# Tuning a minibinder against a putative viral methyltransferase

The target is a putative methyltransferase from a viral metagenome, or possibly one domain of it.

Target sequence: MPVTFDRVNDFFQDRPFFSMVKGGIGVEVGVFKGYNAINILNHCKPDKLYLVDAYKVYDDGCDLKLVTPTGSIALAVIKQNDWDGVYLETQERLKDFSNVVFVRKDSVDAAMELPDNIDWVYIDGNHSRESVLKDIKAWYPKVKRGGLIGGHDITNPPVHNAVQEWIVENYDSAPIRRIYEDWWVIK

Starting binder sequence: SIIAQLEYARSELRFLELSIPFLKKLKKFNVDEEYKKEKIRDIIKNSKEQIEFLEEFIELLEEYLKQ

Here is the predicted structure of the unmutated complex.
Amino acid sequence: MPVTFDRVNDFFQDRPFFSMVKGGIGVEVGVFKGYNAINILNHCKPDKLYLVDAYKVYDDGCDLKLVTPTGSIALAVIKQNDWDGVYLETQERLKDFSNVVFVRKDSVDAAMELPDNIDWVYIDGNHSRESVLKDIKAWYPKVKRGGLIGGHDITNPPVHNAVQEWIVENYDSAPIRRIYEDWWVIK
Amino acid sequence: SIIAQLEYARSELRFLELSIPFLKKLKKFNVDEEYKKEKIRDIIKNSKEQIEFLEEFIELLEEYLKQ
Repeated sequence: MPVTFDRVNDFFQDRPFFSMVKGGIGVEVGVFKGYNAINILNHCKPDKLYLVDAYKVYDDGCDLKLVTPTGSIALAVIKQNDWDGVYLETQERLKDFSNVVFVRKDSVDAAMELPDNIDWVYIDGNHSRESVLKDIKAWYPKVKRGGLIGGHDITNPPVHNAVQEWIVENYDSAPIRRIYEDWWVIK
Repeated sequence: SIIAQLEYARSELRFLELSIPFLKKLKKFNVDEEYKKEKIRDIIKNSKEQIEFLEEFIELLEEYLKQ
């Protein structure tokens, strides 16, 4: 089992959303180097896992940071050529899993192309409020009745705001379900 | 583990701190339903009480880990 760089080392403690997932058709939006995808494949055993990531520089100049011993480096400074390399590296890392489908597209475009029989969607892509909201709106209709949609980083303010705004618009004030940094809704 | 409990408590604290301004904004712009405003006020009050508890709980755990 790969050791995560988070202070919470158990996959299900770090990503509690996945404690509710076994088998089925899943989608991870935001893949990066594929380490979370490996954990999903090993622990949740999906029948099929769609890995959605455009692997390109974000237009809004934000988002993911690498935490280093001397600080953080924003992933938005990674140039497009380096993103192509990350994609190739990630494909190589996951090559031995026969149930993986990479979808190198913008999240909304990917949602329009995939079938609407998905058991779960995990949103962890661009953390801007607008992008999170667009992702939820695009992927929610693709989830089966009784399926799951959720994501990570609920205490990142733009993520928090997007999720709560969507909940208020679509559900009568029920609290979101969440544990730690993961949130979800059962459709 | 104590470290995991700290991380979970800190996450809960951060969430409550983010949710209170959001709830205040929601209450201000939803003027048509007084019972919803009262529910939101209760949630804010309970959230503030939980923040005080979590701050004390986190401090206790941090002091324990320093021993």

All structures and outcomes are computed rather than measured, with each effect judged by comparing predicted interfaces.

## 1. I3E+A4I+E12D

Problem: In the binder's first helix, I3 grazes target R7, A4 has no regular partner, and E12 forms a salt bridge with target R178. Is predicted binding enhanced by I3E+A4I+E12D?

Solution: Yes, it is greatly enhanced in the prediction, and this mutant replaces the start as the reference, the design to build on and compare against. E3 makes no lasting contact, I4 brushes target Q13, and D12 keeps the bridge with a shorter side chain. Elsewhere, binder S19 gains a hydrogen bond to target Q164, and binder K36 to the backbone of target V168. The binder may sit more snugly, but no single mutation can take the credit.

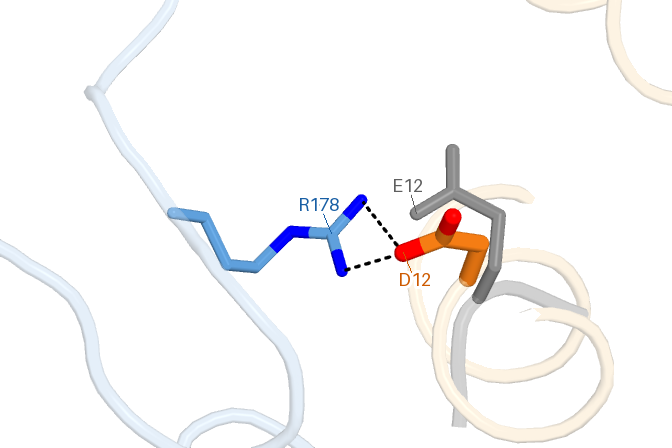
E12D beside target R178, with the old side chain gray, the new one orange and the target's residue blue. Only one of the repeated predictions is pictured each time, with dashes for its possible hydrogen bonds; only those that persist from model to model count as bonds in the text.

## 2. R10M+F22N

Problem: On the same helix, R10 has no settled target contact, while F22 rests against H160, N161 and Q164 on a target helix. Does R10M+F22N do anything to binding at all?

Solution: Yes, it weakens predicted binding severely. The binder repositions, with N22 meeting target P157 and H160 and its backbone hydrogen-bonding to target N161. Binder S11 and S19 find new contacts, but Y8 and S11 lose their earlier hydrogen bonds. A small amide is probably a poor substitute for the broad ring, though R10M may contribute.

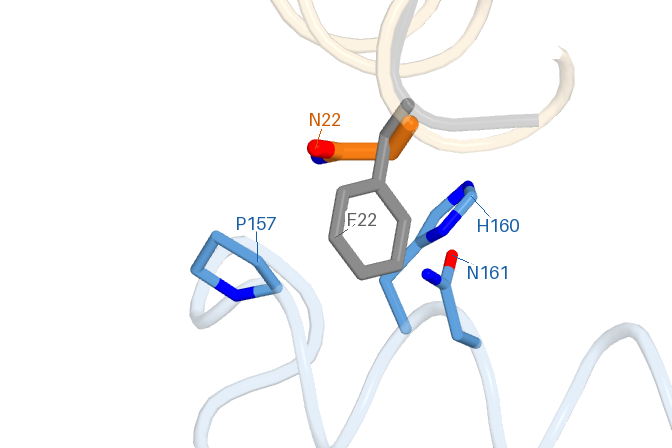
F22N with target P157, H160 and N161, the old binder overlaid on the new pose.

## 3. F15I

Problem: Binder F15, midway along the first helix, nestles among target I154, H160, I176 and R178. Should F15I be considered a gain-of-binding mutant?

Solution: No, it is predicted to lose a great deal of binding, and the binder can no longer be placed reliably. Isoleucine is also hydrophobic, so this site seems to need more than greasiness, probably the reach and flat face of an aromatic ring.

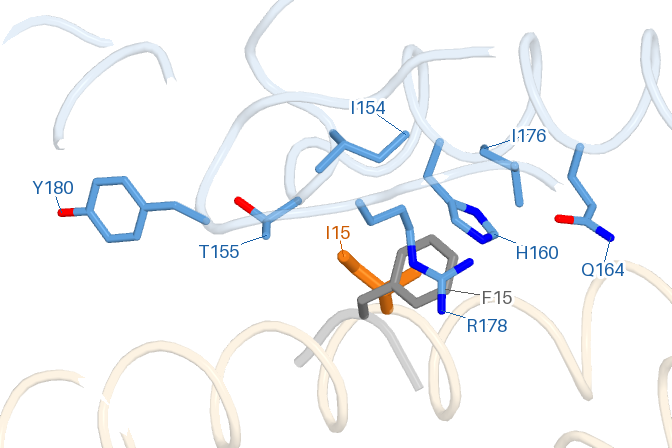
F15I among target I154, T155, H160, I176 and R178.

## 4. E7I

Problem: Binder E7, early in the first helix, only skims target Y180. Can E7I be regarded as beneficial for engagement of the target?

Solution: Yes, it is computed to be beneficial, and it joins the reference. I7 lies against target V3, F5 and Y180. These loop residues offer a largely nonpolar surface, which likely suits a hydrocarbon side chain better than a carboxylate that prefers water.

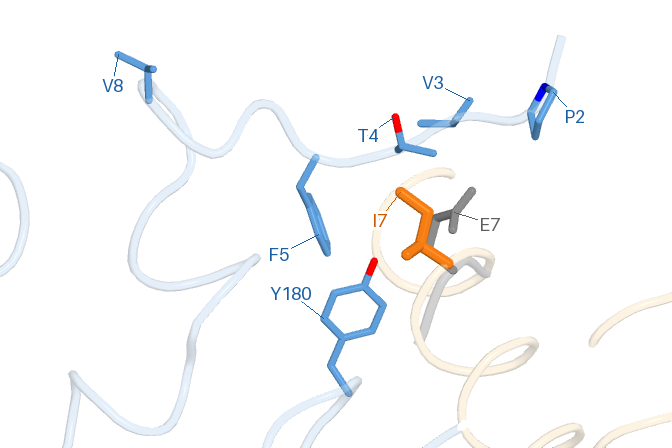
E7I near target V3, F5, V8 and Y180.

## 5. Y8F+D12R+F15M

Problem: Binder Y8 contacts target F5, I179 and Y180 and hydrogen-bonds to the backbone of target Q13. Binder D12 pairs with target R178, which also lines the site holding F15. So if I introduce Y8F+D12R+F15M, does binding go down?

Solution: Yes, predicted binding drops steeply, leaving no dependable arrangement of the complex. The mutant removes a bonding hydroxyl, sets a positive charge beside target R178 and gives up the ring at position 15. Each could hurt, and their shares cannot be separated.

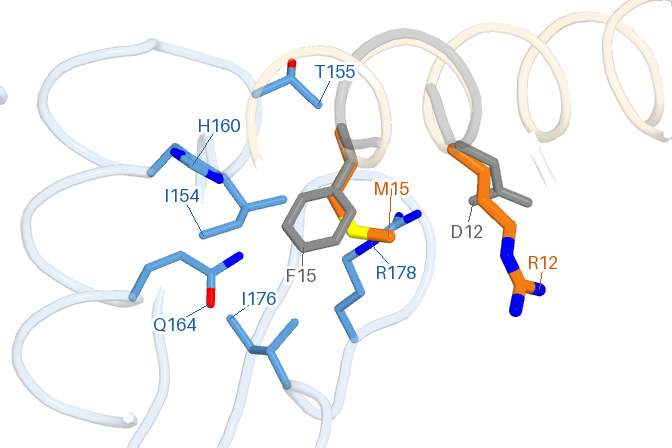
F15M and D12R overlaid on the earlier pose, near target I154, H160, I176 and R178.

## 6. Y8V

Problem: Binder Y8 reaches from the first helix to target F5, I179, Y180 and the Q13 backbone. Is binding to the target enhanced by Y8V alone?

Solution: No, modelled binding is greatly diminished. V8 keeps no consistent hold on the target. Valine is probably too short to span the gap, and it has no hydroxyl, so the packing and the hydrogen bond disappear together.

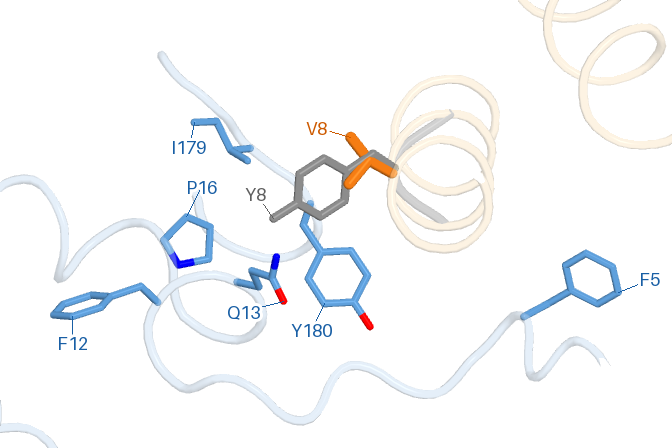
Y8V with target F5, Q13, I179 and Y180.

## 7. F15Q+L26A

Problem: Binder F15 sits among target I154, H160, I176 and R178, while L26, late in the first helix, leans on target Q164 and V168. Does F15Q+L26A do anything to binding?

Solution: Yes, it is expected to weaken binding sharply, and no trustworthy placement emerges. Polar glutamine is likely a poor partner for the target's isoleucines. Because a mutation at position 15 alone can be this damaging, the cost of L26A remains unknown.

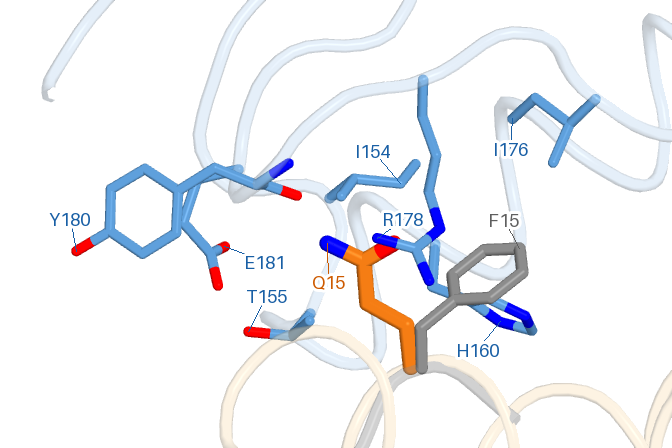
F15Q overlaid on the earlier pose, among target I154, H160, I176 and R178.

## 8. F15D+F22L

Problem: Binder F15 and F22 both touch target H160, the former also reaching target I154, I176 and R178, the latter target N161 and Q164. Should F15D+F22L count as a gain-of-binding mutant?

Solution: No, it suffers a large predicted loss, and its position on the target is uncertain. Aspartate might seem a match for target R178, but burying its charge beside isoleucines is probably too costly. Whether leucine could serve at position 22 stays open.

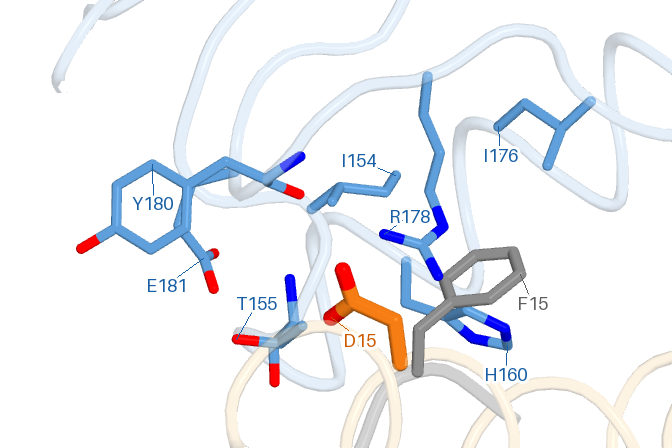
F15D superimposed on the earlier pose, with target I154, H160, I176 and R178.

## 9. L16H

Problem: Binder L16 follows F15 in the first helix but has no regular target partner. Can L16H be regarded as beneficial for engagement?

Solution: No, it is predicted to be inconsequential, and it is not kept. H16 hydrogen-bonds to target R178, and binder K36 gains a salt bridge with target E169. Meanwhile binder L26 and Y35 each trade contacts, and F15 loses target I176. The gains and losses may simply cancel.

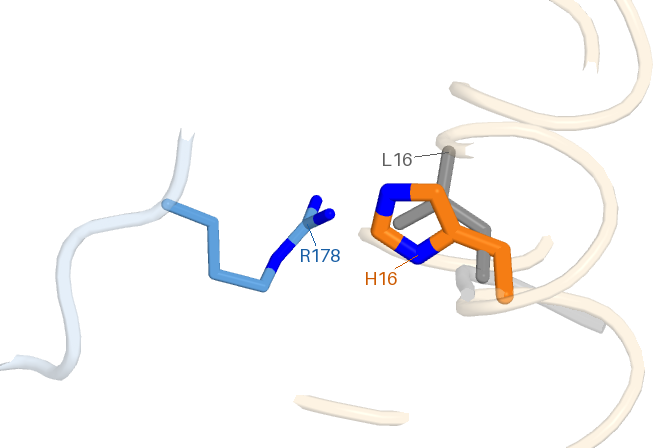
L16H beside target R178.

## 10. E3I+F15K+K39L

Problem: Binder E3 now touches target V3, F15 occupies its site between target I154, H160, I176 and R178, and K39, on the second helix, brushes target D172 and S173. If I introduce E3I+F15K+K39L, does binding go down?

Solution: Yes, computed binding falls a long way, with no credible bound arrangement. Lysine would bring a positive charge close to target R178 and into partly nonpolar surroundings. That is a plausible cause, although the other mutations may add to it.

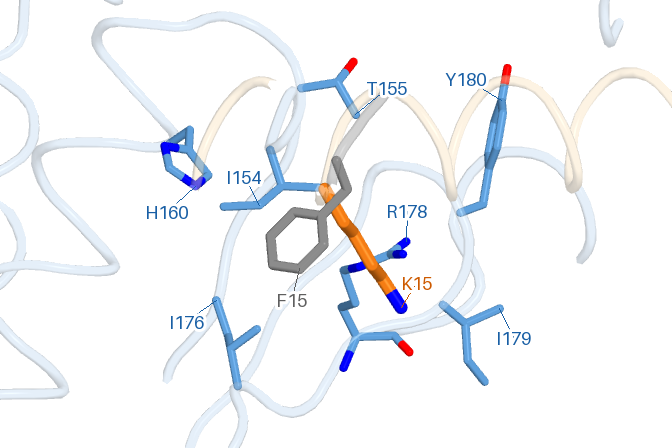
F15K overlaid on the earlier pose, near target I154, H160, I176 and R178.

## 11. I4W+S11Q+F22Q

Problem: Binder I4 contacts target F5, and F22 covers target H160, N161 and Q164. Between them, binder S11 tucks against target Y180, hydrogen-bonding to its backbone and to target E181. Is binding enhanced by I4W+S11Q+F22Q?

Solution: No, predicted binding is much diminished, and the complex is too uncertain to read contacts from. Glutamine may be too long for the space that serine fills, but the bulky tryptophan or the missing ring at position 22 could equally be responsible.

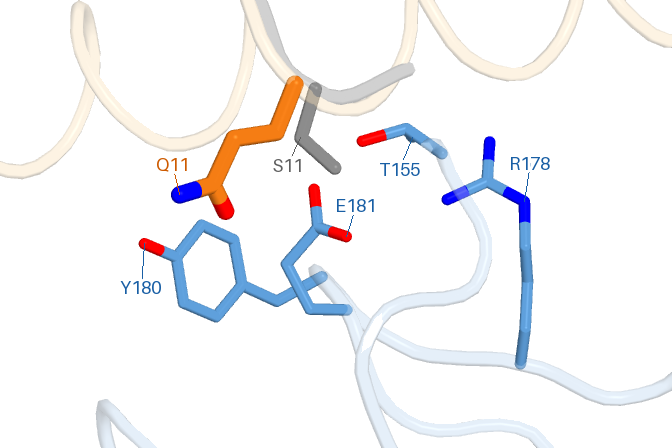
S11Q superimposed on the earlier pose, with target T155, R178, Y180 and E181.

## 12. L23N

Problem: Binder L23, on the first helix, makes only glancing contact with target Q164 and V168. Does L23N do anything to binding at all?

Solution: Yes, it weakens modelled binding greatly. N23 falls out of contact, binder L26 loses target Q164, and binder Y35 loses both its packing and its hydrogen bond with target D172. The leucine may brace neighbouring parts of the binder, which would make it more important than its light touch suggests.

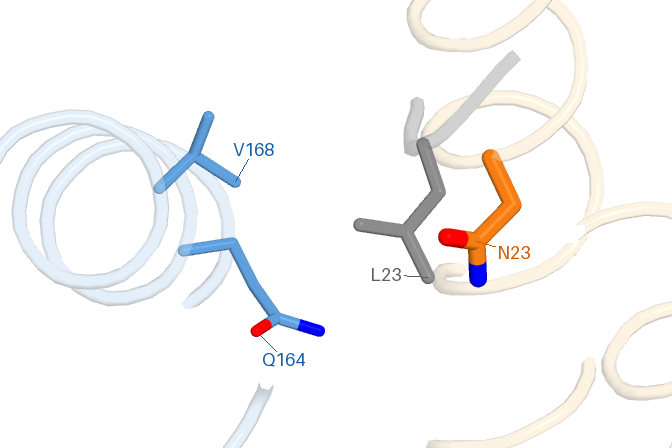
L23N near target Q164 and V168.

## 13. E3I+L23S

Problem: Binder E3 lies against target V3, and L23 just reaches target Q164 and V168. Should E3I+L23S be considered a gain-of-binding mutant?

Solution: No, it loses heavily in predicted binding. Neither new residue holds a target contact. Binder L26 again loses target Q164, Y35 loses its hydrogen bond to target D172, and F15 parts from target I176. The resemblance to L23N suggests that position 23 needs hydrophobic bulk, though E3I is not tested alone.

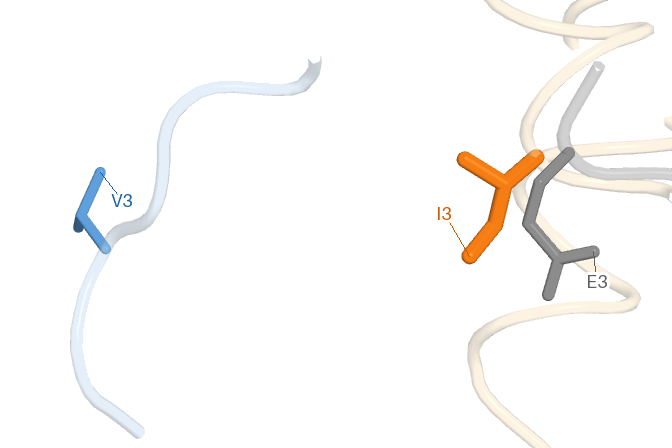
E3I beside target V3.

## 14. I20V+F57R

Problem: Neither I20, on the binder's first helix, nor F57, on its second, is in regular contact with the target. Can I20V+F57R be regarded as beneficial for engagement?

Solution: Yes, it is predicted to be beneficial, and both mutations enter the reference. V20 and R57 also stay clear of the target, so the contacts do not explain the gain. An effect on how the binder's helices fit together is one possibility.

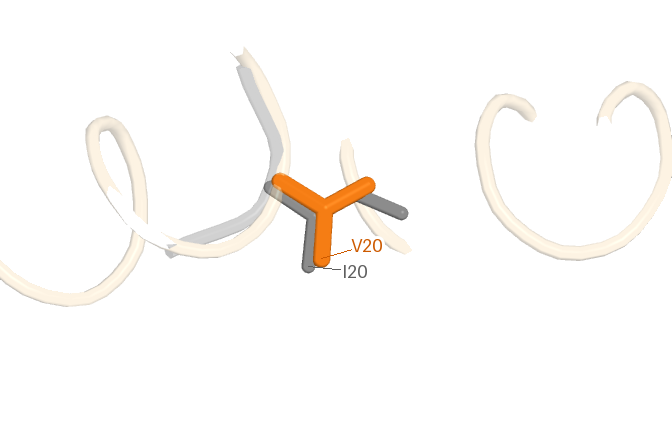
I20V, with no target residue near enough to show.

## 15. I40A

Problem: Binder I40, on the second helix, presses against V168 on a target helix. So if I introduce I40A, does binding go down?

Solution: Yes, it drops sharply in the prediction. A40 no longer reaches the target, binder K36 loses its hydrogen bond to the backbone of target V168, and binder F22 exchanges target N161 for V168. Isoleucine's nonpolar bulk probably helps seat the second helix.

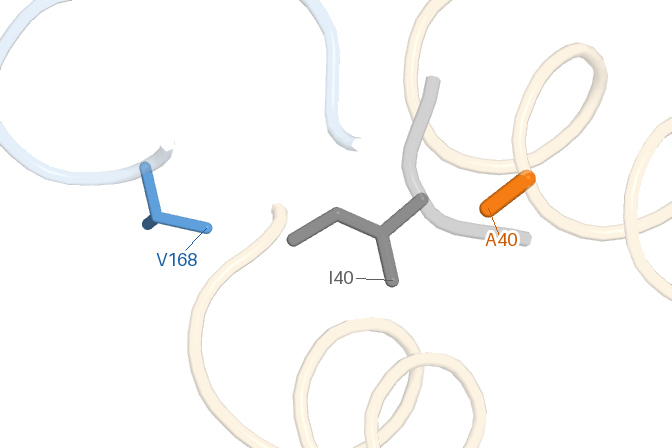
I40A next to target V168.

## 16. R41E+D42R+E59K

Problem: Binder R41, D42 and E59 lie on the second helix without lasting target partners. Is binding enhanced by reversing their charges in R41E+D42R+E59K?

Solution: No, computed binding is diminished. The new residues remain out of contact, while binder F22 gains target E165 and binder K36 loses its bond to the backbone of target V168. The cause is unclear, though altered charge pairing within the binder could nudge the helix.

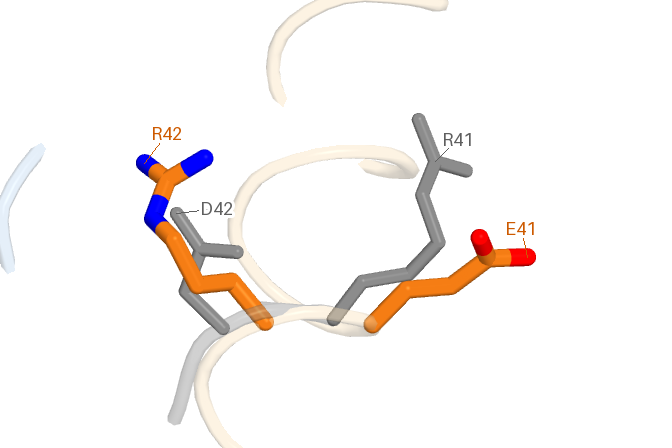
R41E and D42R, with no target residue close enough to appear.

## 17. K39R

Problem: Binder K39, on the second helix, now rests against S173 in a target loop. Does K39R do anything to binding?

Solution: Not really, it is predicted to be neutral, and the reference keeps lysine. R39 forms a salt bridge with target D172 and a hydrogen bond to its backbone. Such polar contacts compete with water, which may be why they bring no net benefit.

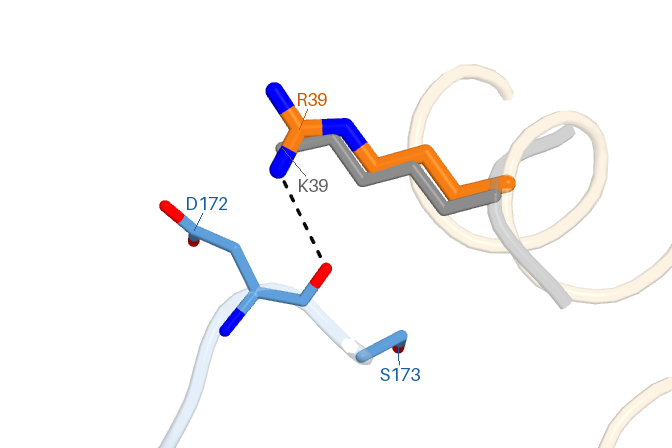
K39R with target D172 and S173.

## 18. L18D

Problem: Binder L18, a helical turn beyond F15, fits against target T155, P157 and H160. Should L18D be considered a gain-of-binding mutant?

Solution: No, the expected loss of binding is large, and the binder finds no convincing position. Aspartate is shorter and charged, so it probably gives up nonpolar packing while being costly to bury.

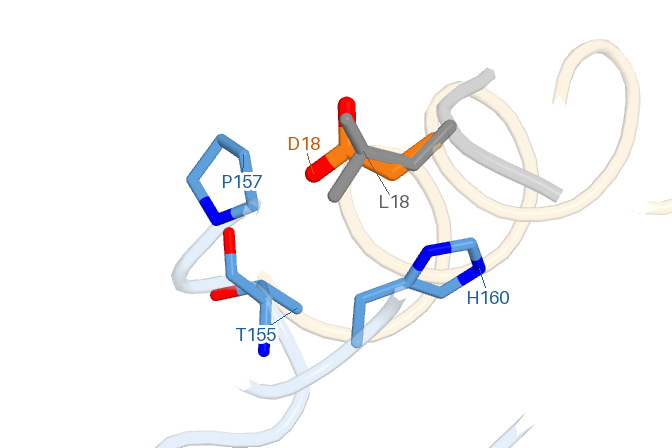
L18D overlaid on the earlier pose, beside target T155, P157 and H160.

## The resulting design and what the target wants

The best design overall carries I3E+A4I+E7I+E12D+I20V+F57R. It is predicted to bind far better than the start, and its interface is modelled with confidence.

Final binder sequence: SIEIQLIYARSDLRFLELSVPFLKKLKKFNVDEEYKKEKIRDIIKNSKEQIEFLEERIELLEEYLKQ

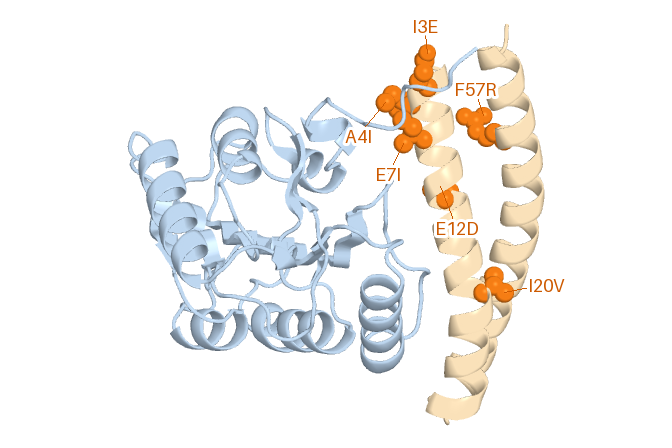
The whole final complex, with the target pale blue, the binder pale orange and the side chains that differ from the start as orange spheres.

The predictions favor a stripe of aromatic and hydrophobic residues along the binder's first helix. Single mutations support isoleucine at position 7, against target F5 and Y180; tyrosine at 8, reaching target I179, Y180 and the Q13 backbone; phenylalanine at 15, among target I154, H160, I176 and R178; and leucine at 18, by target P157. Phenylalanine also appears preferred at 22, though it changes only alongside other mutations.

Polar contacts flank this stripe, with less certain individual value. Binder S11 bonds to target R178, Y180 and E181, binder D12 and R14 pair with target R178 and E181 respectively, and binder S19 bonds to target Q164. Near target V168, the predictions favor hydrophobic bulk at binder L23 and I40, which seems to support the hydrogen bonds of binder Y35 and K36.

They argue against shrinking these hydrophobic side chains or making them polar, and especially against removing the ring at position 15. Extra polar bonds from positions 16 and 39 bring no predicted gain, so the priority is close nonpolar packing, along with the residues that appear to brace it.